# Supplementary Note: Binding-Site Chemistry of an Antibody Fv against Archaeal Gar1

The target was Gar1 from Candidatus Methanomethylophilaceae archaeon, a protein of the H/ACA RNA-protein complex, which guides pseudouridine formation in RNA. Its surface here posed a mixed problem: a greasy, partly aromatic patch lay among many basic side chains and a few acidic ones. A binder had to cover the patch while matching the charges around it.

All structures and outcomes below were computed; no binding was measured in an assay.

Target sequence: MDYLGEVETITHDGKIIVRAVTTPDVNNTVFDSLEHKIGTVKRVFGPVDSPYVTVLPTTKADLNGYLNKKTYFKGENRNGKDKGRRGRN

Starting antibody, VH and VL: VH: QVQLRESGPGLVKPSQTLSLTCTVSGDSVSNEDYGWNWIRQRPGRGLEWIGYIFYEGIIRYNPSLRSRIAISLETAKNQLSLRLSSVSAADTAIYYCARIGYDEPDSYYYELFDFWGQGTLVTVSS VL: DIQMTQSPSSLSASVGDRVTITCRASHNISNYLNWYQQKPGKAPKLLIYAASRLHSGVPSRFSGSGSRTDFTLTISSLQPEDFAAYYCQQSLGVPFTFGQGTRLEIK

In silico complex, binder last:
């Protein structure tokens, strides 16, 4: 499990926005600190050094309970790569 | 084919608030694939990023202007707006709105300002 | 803030010339660099993003190269419509910043 970032806001249409420290892939699964699935990555946007991640939650209930919570994702370890995929060129 | 067009007063007196709108056609300001910038170009100077807004509610401002800026979306009119308070002659510029587009090769993403309005000149003068 | 410095500030060239414009970042920006063309009285137009990727509809005589802090825009055979100002822009972080511009003039 790799640290993604903290939940910054909940959108009016029920999506979770994470202020991330790294760039996940679209469709990666996102987890809370107890390894419970909270949703999947829909979009990555914003500055590359301070990205925002839109997470589609798995449940419709009590999304504001995620505010300021730490989030995690399973990194793609296929090539032994670590965090910081940005700037790979 | 997306098009952007800025509109505003053209002339603003010092200490007043400059208010601009950018009307978008051919796409929606609520389209989650994109973001929306304000950028200005002062006489004899290069381009200066003012700030951006995303439909998701994320807004970022240039720190040099942060205390004087407000950017908002008006989705019913398909517009974004800029308010810049307490203006001076130093705020005389051509103001552009521009779309933020994305390309995501190889698990990386890139921001590009791919469509710009034609610009509107705002002069601050007494 | 990441400062972007372009060189030269202006240059004169003839149709058919090969032209090179450089851009230097104060910080390592990897390949997060865009190039824009601006003709007099017009808005900037995106040419290149990710240092070397041509935006849709941009002629292949334009190319970009470089990484980290040093970047180059090249026009391989200058055409009459290429006389304009050119700006680099870092896309790594806010505030997004632009080079001061390079004015390319007809000789």
């Amino acid at each position: 499990m790799d640290y993604l970032g903290e939940v910054e806001t909940i959108t009016h249409d029920g999506k979770i926005i994470v202020r991330a420290v790294t760039t996940p892939d679209v469709n990666n699964t996102v987890f809370d600190s107890l390894e419970h699935k909270i949703g999947t990555v829909k979009r990555v946007f914003g500055p590359v050094d301070s990205p925002y991640v839109t997470v589609l939650p798995t449940t419709k209930a009590d999304l504001n309970g995620y505010l300021n919570k730490k989030t995690y994702f399973k990194g793609e370890n296929r090539n032994g790569k670590d965090k910081g995929r940005r700037g790979r060129n | 084919q997306v098009q952007l067009r800025e509109s505003g007063p053209g002339l603003v007196k010092p200490s007043q608030t400059l208010s601009l709108t950018c009307t978008v056609s051919g796409d929606s300001v609520s389209n989650e694939d994109y973001g929306w910038n304000w950028i200005r170009q002062r006489p004899g100077r290069g381009l200066e990023w003012i700030g951006y807004i995303f439909y998701e509610g994320i807004i970022r401002y240039n720190p040099s202007l942060r205390s004087r800026i407000a950017i908002s979306l008006e989705t019913a009119k398909n517009q974004l707006s800029l308010r810049l308070s307490s203006v001076s002659a130093a705020d005389t510029a051509i103001y552009y709105c521009a779309r933020i587009g994305y390309d995501e090769p190889d698990s990386y993403y890139y921001e590009l300002f791919d469509f710009w309005g034609q610009g509107t000149l705002v002069t601050v003068s007494s | 803030d990441i400062q972007m410095t372009q060189s030269p500030s202006s240059l004169s060239a003839s149709v058919g010339d090969r032209v090179t414009i450089t851009c230097r970042a104060s910080h390592n920006i990897s390949n997060y660099l865009n190039w824009y063309q601006q003709k007099p009285g017009k808005a900037p137009k995106l040419l290149i993003y990710a240092a070397s990727r041509l935006h849709s509809g941009v002629p292949s005589r334009f190319s970009g190269s470089g990484s980290r802090t040093d970047f180059t825009l090249t026009i391989s055979s200058l055409q009459p419509e290429d006389f304009a100002a050119y700006y680099c822009q870092q896309s790594l972080g806010v505030p997004f910043t632009f080079g001061q511009g390079t004015r390319l003039e007809i000789k």

Residues were numbered sequentially along each chain. In the starting model, VH Y52, F54, I58, Y102 and Y109 covered target residues from I17 to Y52, centred on F45 and P47. VH E32 and E56 faced basic residues, although VH R60 sat near the like-charged target R19. VL Y32, L92 and V94 covered V48, D49 and P47.

## 1. VH I58->E + VL N31->F + Y32->W + L92->V

VH I58 packed against target I17, F45 and Y52. VL Y32 lay on V48, and VL L92 packed on V48 and D49 while pairing with both through backbone hydrogen bonds. VL N31 had no lasting contact.

The variant was built from the baseline. Toward the target, it was predicted to be by far the weaker binder, so the baseline was kept. No reliable binding arrangement emerged, leaving no new contacts to read. A plausible cost was the charged glutamate in a greasy pocket, though the four substitutions could not be separated.

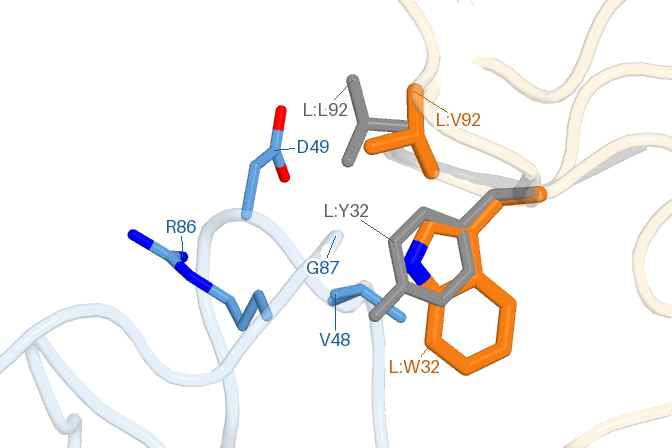
Close-up of VL Y32->W and L92->V, laid onto the earlier pose, with old side chains gray, new ones orange and target residues V48, D49, R86 and G87 blue. Only one of the repeated predictions is pictured each time, with dashes for its possible hydrogen bonds; the text goes by what most predictions agree on, which may be fewer bonds.

## 2. VH I58->L

This substitution changed only the shape of the greasy side chain resting on target I17, F45 and Y52.

So here is how the L58 variant fared: it was predicted to bind the target better, a plain gain, and it became the baseline. L58 kept all three contacts and added E8. Nearby, VH R60 now packed on R19 and P47 and hydrogen-bonded to the backbone of S50, while VH E32 lost its salt bridge with K42. Leucine's different branching probably suited the pocket better.

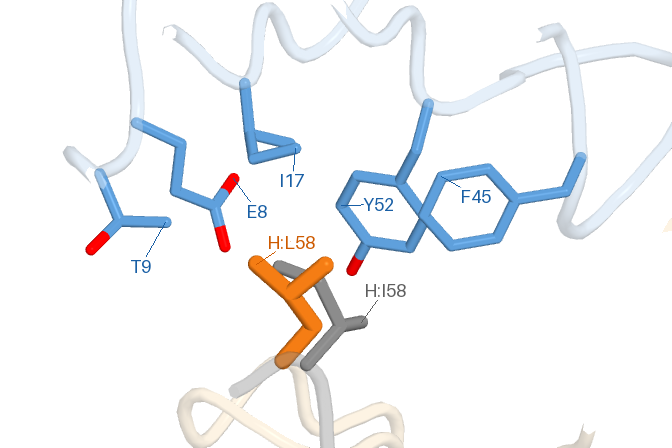
Close-up of VH I58->L with target residues E8, T9, I17, F45 and Y52.

## 3. VH R60->D + Y108->F + VL S30->N

In the new baseline, VH R60 packed on target R19, P47 and Y52 and hydrogen-bonded to S50 and Y52, despite its like charge near R19. VH Y108 only grazed the stretch from R85 to N89, and VL S30 brushed N89.

Once the three substitutions were introduced, the predicted interaction weakened greatly, and the baseline stood. The model gave no dependable placement for the new residues. Aspartate is too short to replace all of arginine's contacts, which may have contributed, but the effects were not separable.

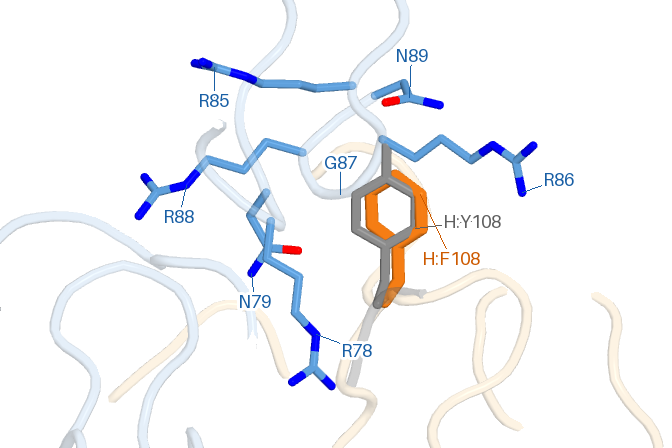
Close-up of VH Y108->F, laid onto the earlier pose, with target residues R78, N79, R85, R86, G87, R88 and N89.

## 4. VH Y109->K

VH Y109 packed on target V44, F45, G46 and V48, and its side chain hydrogen-bonded to the backbone of G46 and P47.

Scored: VH Y109->K. Verdict: a predicted loss, plain in size; the baseline was unchanged. K109 made only slight contact with V48, and the whole binding pose shifted. Lysine has no aromatic ring and carries a charge, so it was probably a poor replacement on this greasy surface.

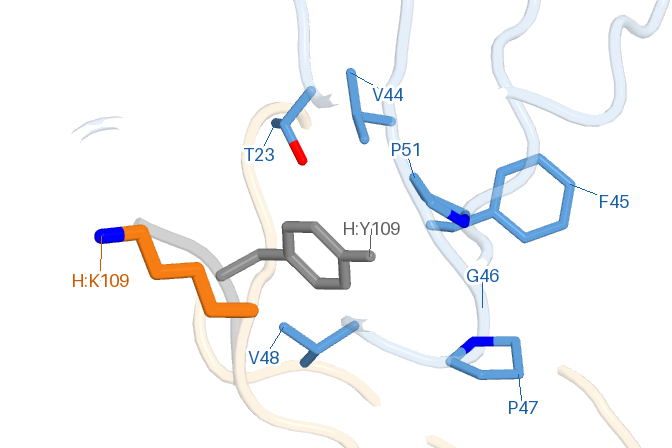
Close-up of VH Y109->K with target residues T23, V44, F45, G46, P47, V48 and P51.

## 5. VH R60->D

Here the VH R60 substitution was made alone. The arginine still packed on target R19, P47 and Y52 and hydrogen-bonded to S50 and Y52.

The D60 variant was a drop: it was predicted to bind the target far worse, and R60 stayed in the baseline. The model did not settle on a pose. The lost arginine contacts may have mattered, but an acid near R19 should have been favorable on charge alone, so the contacts do not fully explain the result.

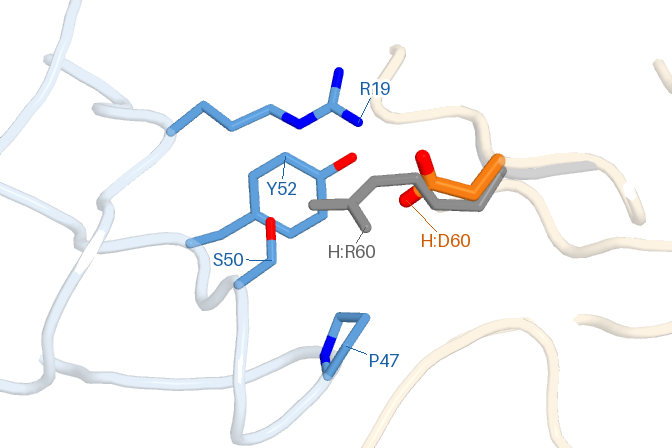
Close-up of VH R60->D, laid onto the earlier pose, with target residues R19, P47, S50 and Y52.

## 6. VL V94->H

VL V94 was a small, greasy residue packed against target P47.

Incorporating H94 was predicted to reduce affinity greatly, and the baseline kept its valine. No trustworthy pose was available to show where the histidine went. Its larger, more polar ring was probably less at home against the proline.

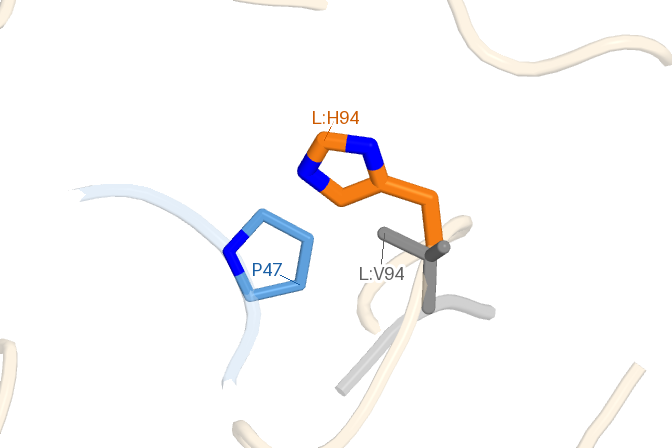
Close-up of VL V94->H with target residue P47.

## 7. VH Y52->R + F54->Y + I59->L

VH Y52 packed on target P47 and VH F54 on F45. VH I59 only skimmed the target's own Y52.

This variant was also built from the baseline. Toward the target, it was predicted to be much the weaker binder, and it was not carried forward. The new side chains could not be placed with confidence. Replacing an aromatic ring with a positive charge at VH 52, on a target rich in basic residues, was a likely liability, but no single substitution could be blamed.

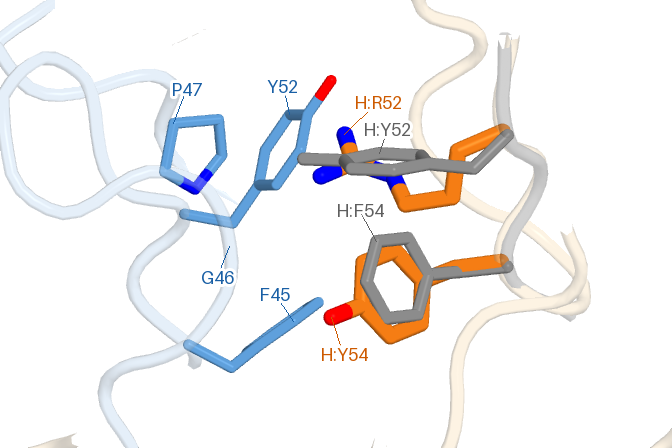
Close-up of VH F54->Y and Y52->R, laid onto the earlier pose, with target residues F45, G46, P47 and Y52.

## 8. VH E56->R + L58->P + E104->I + VL V94->L

VH E56 packed on target T11 and H12 and hydrogen-bonded through its side chain to the H12 backbone. VH L58 filled the space between E8, I17, F45 and Y52, VL V94 covered P47, and VH E104 had no steady contact.

As for this four-part variant, it was predicted to bind the target far worse, and the baseline remained. The model lost a clear binding arrangement. Proline is smaller and more rigid than leucine, which may have hurt at VH 58; the other changes could have contributed too.

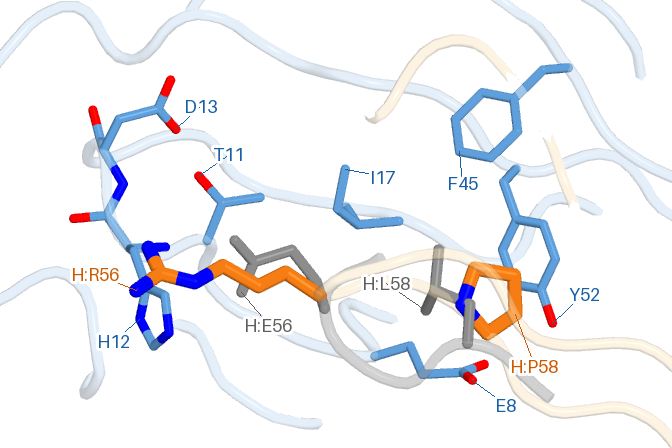
Close-up of VH L58->P and E56->R, laid onto the earlier pose, with target residues E8, T11, H12, D13, I17, F45 and Y52.

## 9. VH L58->H + S107->D + VL S30->H

VH L58 packed on target E8, I17, F45 and Y52. VH S107 touched nothing steadily, and VL S30 made only marginal contact with N89.

Once these substitutions were introduced, the predicted interaction weakened severely, so the baseline was retained. No usable contacts could be assigned. Histidine's polarity probably fitted the greasy pocket poorly, with the usual doubt because three residues changed together.

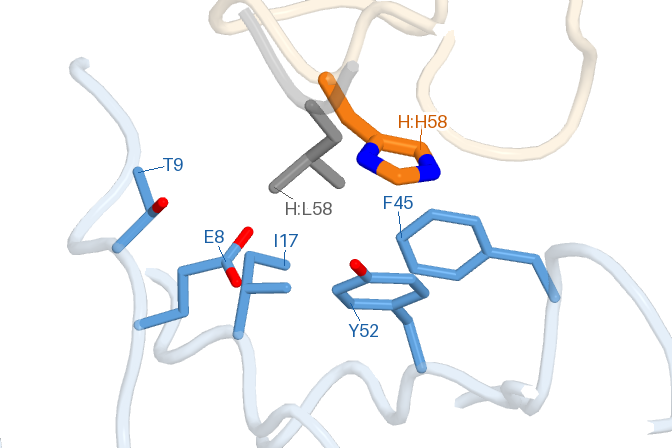
Close-up of VH L58->H with target residues E8, T9, I17, F45 and Y52.

## 10. VH F54->L + L58->N + VL Y32->E + G93->K

VH F54 packed on target F45, and VH L58 on E8, I17, F45 and Y52. VL Y32 packed on V48 and G87 and hydrogen-bonded to the G87 backbone, while VL G93 lightly met P47 and D49.

Scored: all four substitutions together. Verdict: a large predicted loss, with the baseline unchanged. The new pose was too uncertain to interpret. Polar asparagine in place of leucine was a plausible cost, but the combination hid each residue's share.

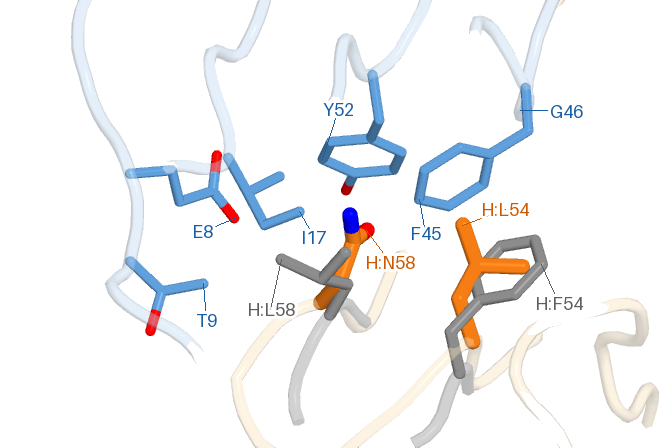
Close-up of VH L58->N and F54->L, laid onto the earlier pose, with target residues E8, T9, I17, F45, G46 and Y52.

## 11. VH E32->I + Y108->W + Y109->D + VL Y32->M

VH E32 formed a salt bridge with target K15 and a backbone hydrogen bond to R43, though it sat near the like-charged D13. VH Y109 covered V44 through G46 and V48, VL Y32 packed on V48 and G87, and VH Y108 touched R85 to N89 only weakly.

This variant was a drop, predicted to bind the target far worse, and none of it was carried forward. The model offered no clear pose. Losing the aromatic ring at VH 109 and the acid facing K15 were both plausible costs, and neither could be isolated.

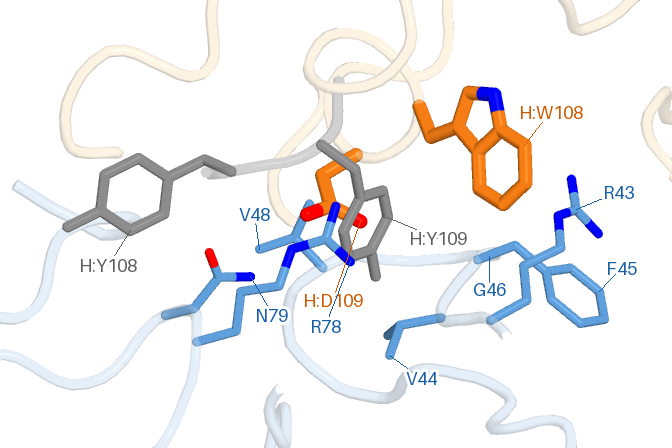
Close-up of VH Y109->D and Y108->W, laid onto the earlier pose, with target residues R43, V44, F45, G46, V48, R78 and N79.

## 12. VH Y55->F + Y109->I + VL S30->P

VH Y55 had no steady contact. VH Y109 packed on target V44, F45, G46 and V48 and hydrogen-bonded to the G46 and P47 backbone; VL S30 just reached N89.

Incorporating this trio was predicted to reduce affinity greatly, so the baseline persisted. The pose shifted. F55 gained packing on F45, but I109 kept only V44, and P30 held nothing. VH E56 and VL L92 also lost packing on H12 and D49. Isoleucine lacks tyrosine's ring and hydroxyl, a likely part of the loss.

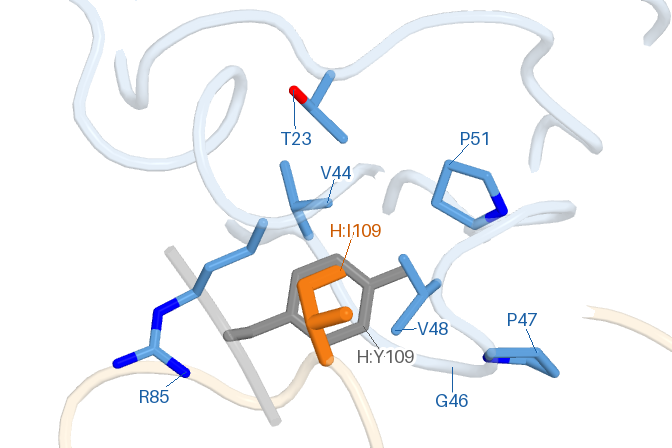
Close-up of VH Y109->I with target residues T23, V44, G46, P47, V48, P51 and R85.

## 13. VH R60->D + VL S30->N + G93->S

VH R60 packed on target R19, P47 and Y52 and hydrogen-bonded to S50 and Y52. VL S30 and G93 had only faint contacts, with N89 and with P47 and D49 respectively.

The variant was built from the baseline. Toward the target, it was predicted to be the stronger binder, by a plain margin, and all three substitutions entered the baseline. D60 formed a salt bridge with R19, S93 hydrogen-bonded to D49, and VH Y52 now packed on the target's Y52. N30 had no steady contact. Opposite charges at VH 60 and R19 probably helped, yet D60 alone had lost badly; the contacts do not explain that reversal.

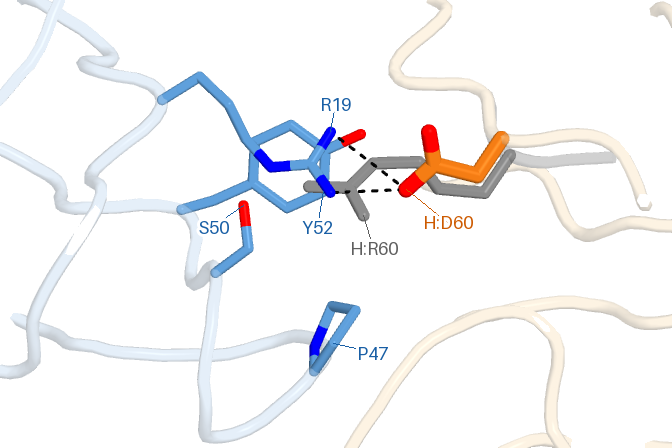
Close-up of VH R60->D with target residues R19, P47, S50 and Y52.

## 14. VL N30->D

VL N30, newly part of the baseline, touched nothing steadily. This substitution gave it a negative charge.

So here is how the D30 variant fared: it was predicted to bind the target about the same, and the baseline kept N30. D30 came only loosely near K83. VH Y109 gained packing and a backbone-to-backbone hydrogen bond at G84, while VH D33 lost its backbone hydrogen bond to R43. The acid was probably too weakly engaged with K83 to matter much.

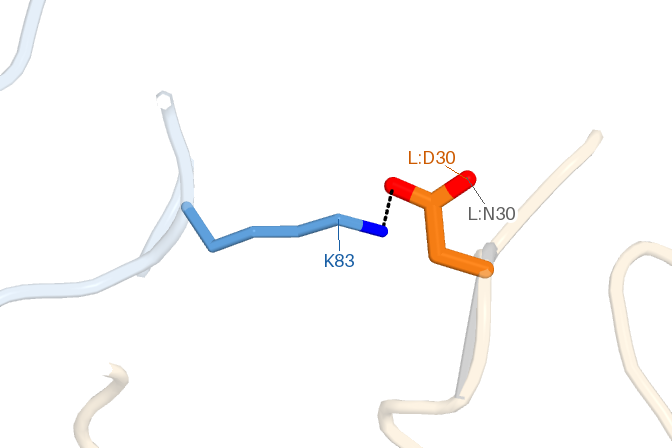
Close-up of VL N30->D, with the old binder laid onto the new pose, and target residue K83.

## 15. VH E56->R + L58->P + I59->T

VH E56 packed on target T11 and H12 and hydrogen-bonded to H12, including its backbone. VH L58 packed on E8, I17, F45 and Y52, and VH I59 had a glancing contact with Y52.

Once the trio was introduced, the predicted interaction weakened greatly, and the baseline was not replaced. No stable picture of the new contacts emerged. Proline's smaller, rigid side chain probably filled the VH 58 pocket poorly, but R56 and T59 remained possible contributors.

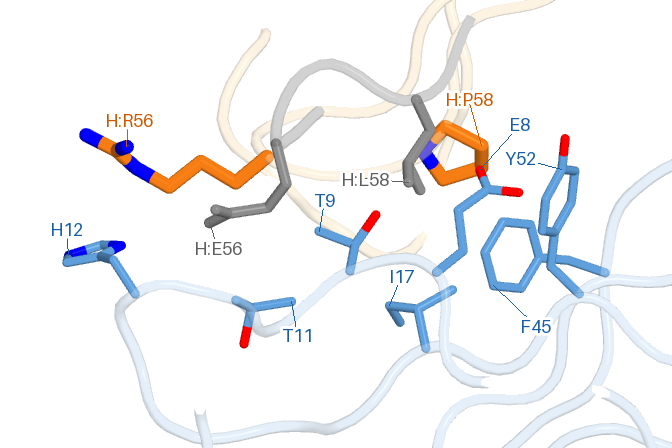
Close-up of VH L58->P and E56->R with target residues E8, T9, T11, H12, I17, F45 and Y52.

## 16. VH L58->I + Y109->F + Y110->F + VL S91->G

VH L58 packed on target E8, I17, F45 and Y52. VH Y109 packed on V44, F45, G46 and V48 and hydrogen-bonded to the G46 and P47 backbone. VH Y110 was idle, and VL S91 barely met V48.

Scored: the four substitutions as a set. Verdict: a large predicted loss; the baseline was kept. I58 lost E8, and F109 kept V44, F45 and V48 but lost G46 and both hydrogen bonds. VL S93 also lost D49. Phenylalanine has no hydroxyl, which likely accounts for the missing bonds at VH 109, though not necessarily for the whole loss.

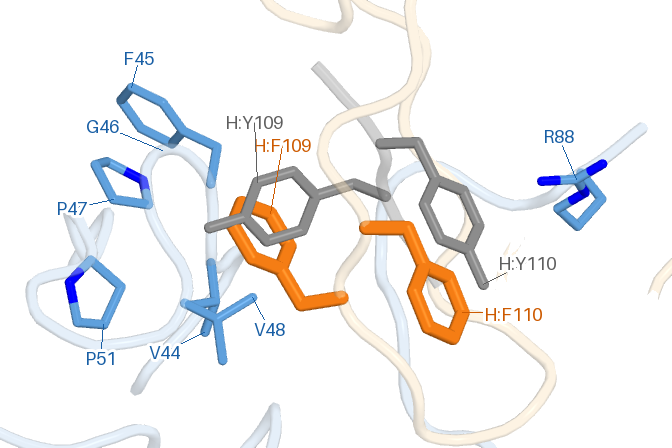
Close-up of VH Y109->F and Y110->F with target residues V44, F45, G46, P47, V48, P51 and R88.

## 17. VH S30->N + E104->Y + Y108->F + E111->Q

VH S30, E104 and Y108 had no steady contacts in this baseline. VH E111 packed on target G46 and hydrogen-bonded to its backbone.

This variant was a keeper: it was predicted to bind the target better, a plain gain, and all four substitutions were carried forward. Y104 hydrogen-bonded to R43 and to the V44 backbone, F108 packed on R88, and VH Y102 gained packing on G46. Q111 retained only loose contact with G46 and P47, and N30 stayed idle. The new aromatic contacts probably outweighed the weakened one at VH 111, but their shares are unknown.

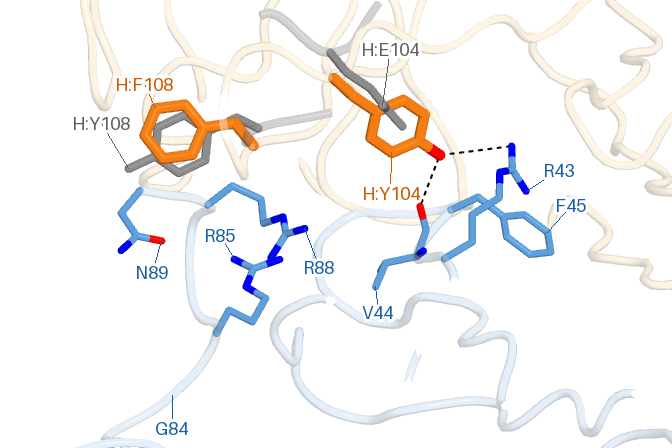
Close-up of VH E104->Y and Y108->F with target residues R43, V44, F45, G84, R85, R88 and N89.

## 18. VH D33->R + Y52->W + Y102->S + VL Y32->F

VH D33 made a backbone hydrogen bond to target R43. VH Y52 packed on P47 and the target's Y52, with a hydrogen bond to the latter. VH Y102 packed on F45 and G46 and hydrogen-bonded to the G46 backbone, and VL Y32 packed on V48.

Incorporating these four was predicted to reduce affinity, a plain loss, and the baseline held. The pose shifted. R33 scarcely met R43, W52 packed on G46 and P47, S102 had no steady contact, and F32 stayed on V48. VH E32 lost its salt bridge with K15, and Y104 lost R43. Small, polar serine probably could not replace tyrosine's packing at VH 102, although the changes were not separated.

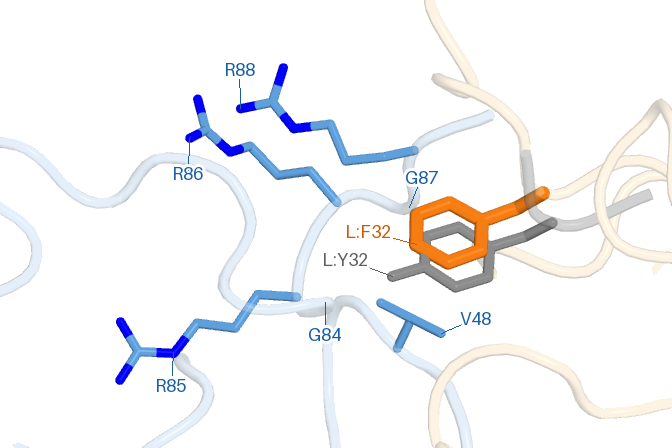
Close-up of VL Y32->F with target residues V48, G84, R85, R86, G87 and R88.

## The final design

The overall best was the variant carrying VH S30->N, I58->L, R60->D, E104->Y, Y108->F and E111->Q with VL S30->N and G93->S. It was predicted to bind far better than the starting antibody.

Final antibody, VH and VL: VH: QVQLRESGPGLVKPSQTLSLTCTVSGDSVNNEDYGWNWIRQRPGRGLEWIGYIFYEGLIDYNPSLRSRIAISLETAKNQLSLRLSSVSAADTAIYYCARIGYDYPDSFYYQLFDFWGQGTLVTVSS VL: DIQMTQSPSSLSASVGDRVTITCRASHNINNYLNWYQQKPGKAPKLLIYAASRLHSGVPSRFSGSGSRTDFTLTISSLQPEDFAAYYCQQSLSVPFTFGQGTRLEIK

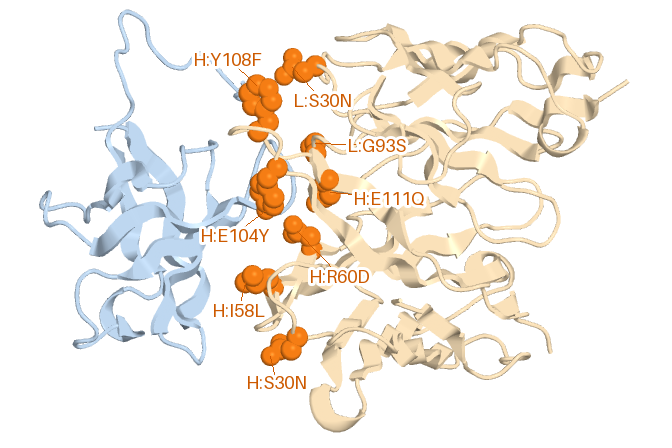
The whole final complex, with the target pale blue, the binder pale orange and the side chains that differ from the start shown as orange spheres.

## What this target wants from a binder

The predictions favored a greasy side chain at VH 58, over target I17, F45 and Y52. Leucine beat isoleucine there in a direct comparison; glutamate, proline, histidine and asparagine appeared only in losing combinations. They also favored tyrosine at VH 109, which joined ring packing to hydrogen bonds with the G46 and P47 backbone. Lysine lost there on its own, while aspartate, isoleucine and phenylalanine lost in company.

At VL 94, a compact greasy residue suited P47. Histidine alone was strongly disfavored, and leucine fell within a losing set. Aromatic residues at VH 52, 54 and 102 covered the P47 and F45 region in the final model, but their replacements were never tested singly.

Charge needed more care. Acids at VH 32 and 56 faced K15 and the T11-H12 edge, and variants replacing them lost, always alongside other changes. Aspartate at VH 60 could pair with R19, but was favored only together with VL N30 and S93; alone it was strongly disfavored. Tyrosine at VH 104 and phenylalanine at VH 108 added contacts with R43, V44 and R88 within one favorable set.

The predictions therefore advise keeping the greasy centre filled, preserving tyrosine at VH 109, and avoiding polar or charged replacements in the VH 58 pocket. Acids near the basic rim deserve consideration, but should be tested in context rather than assumed to help.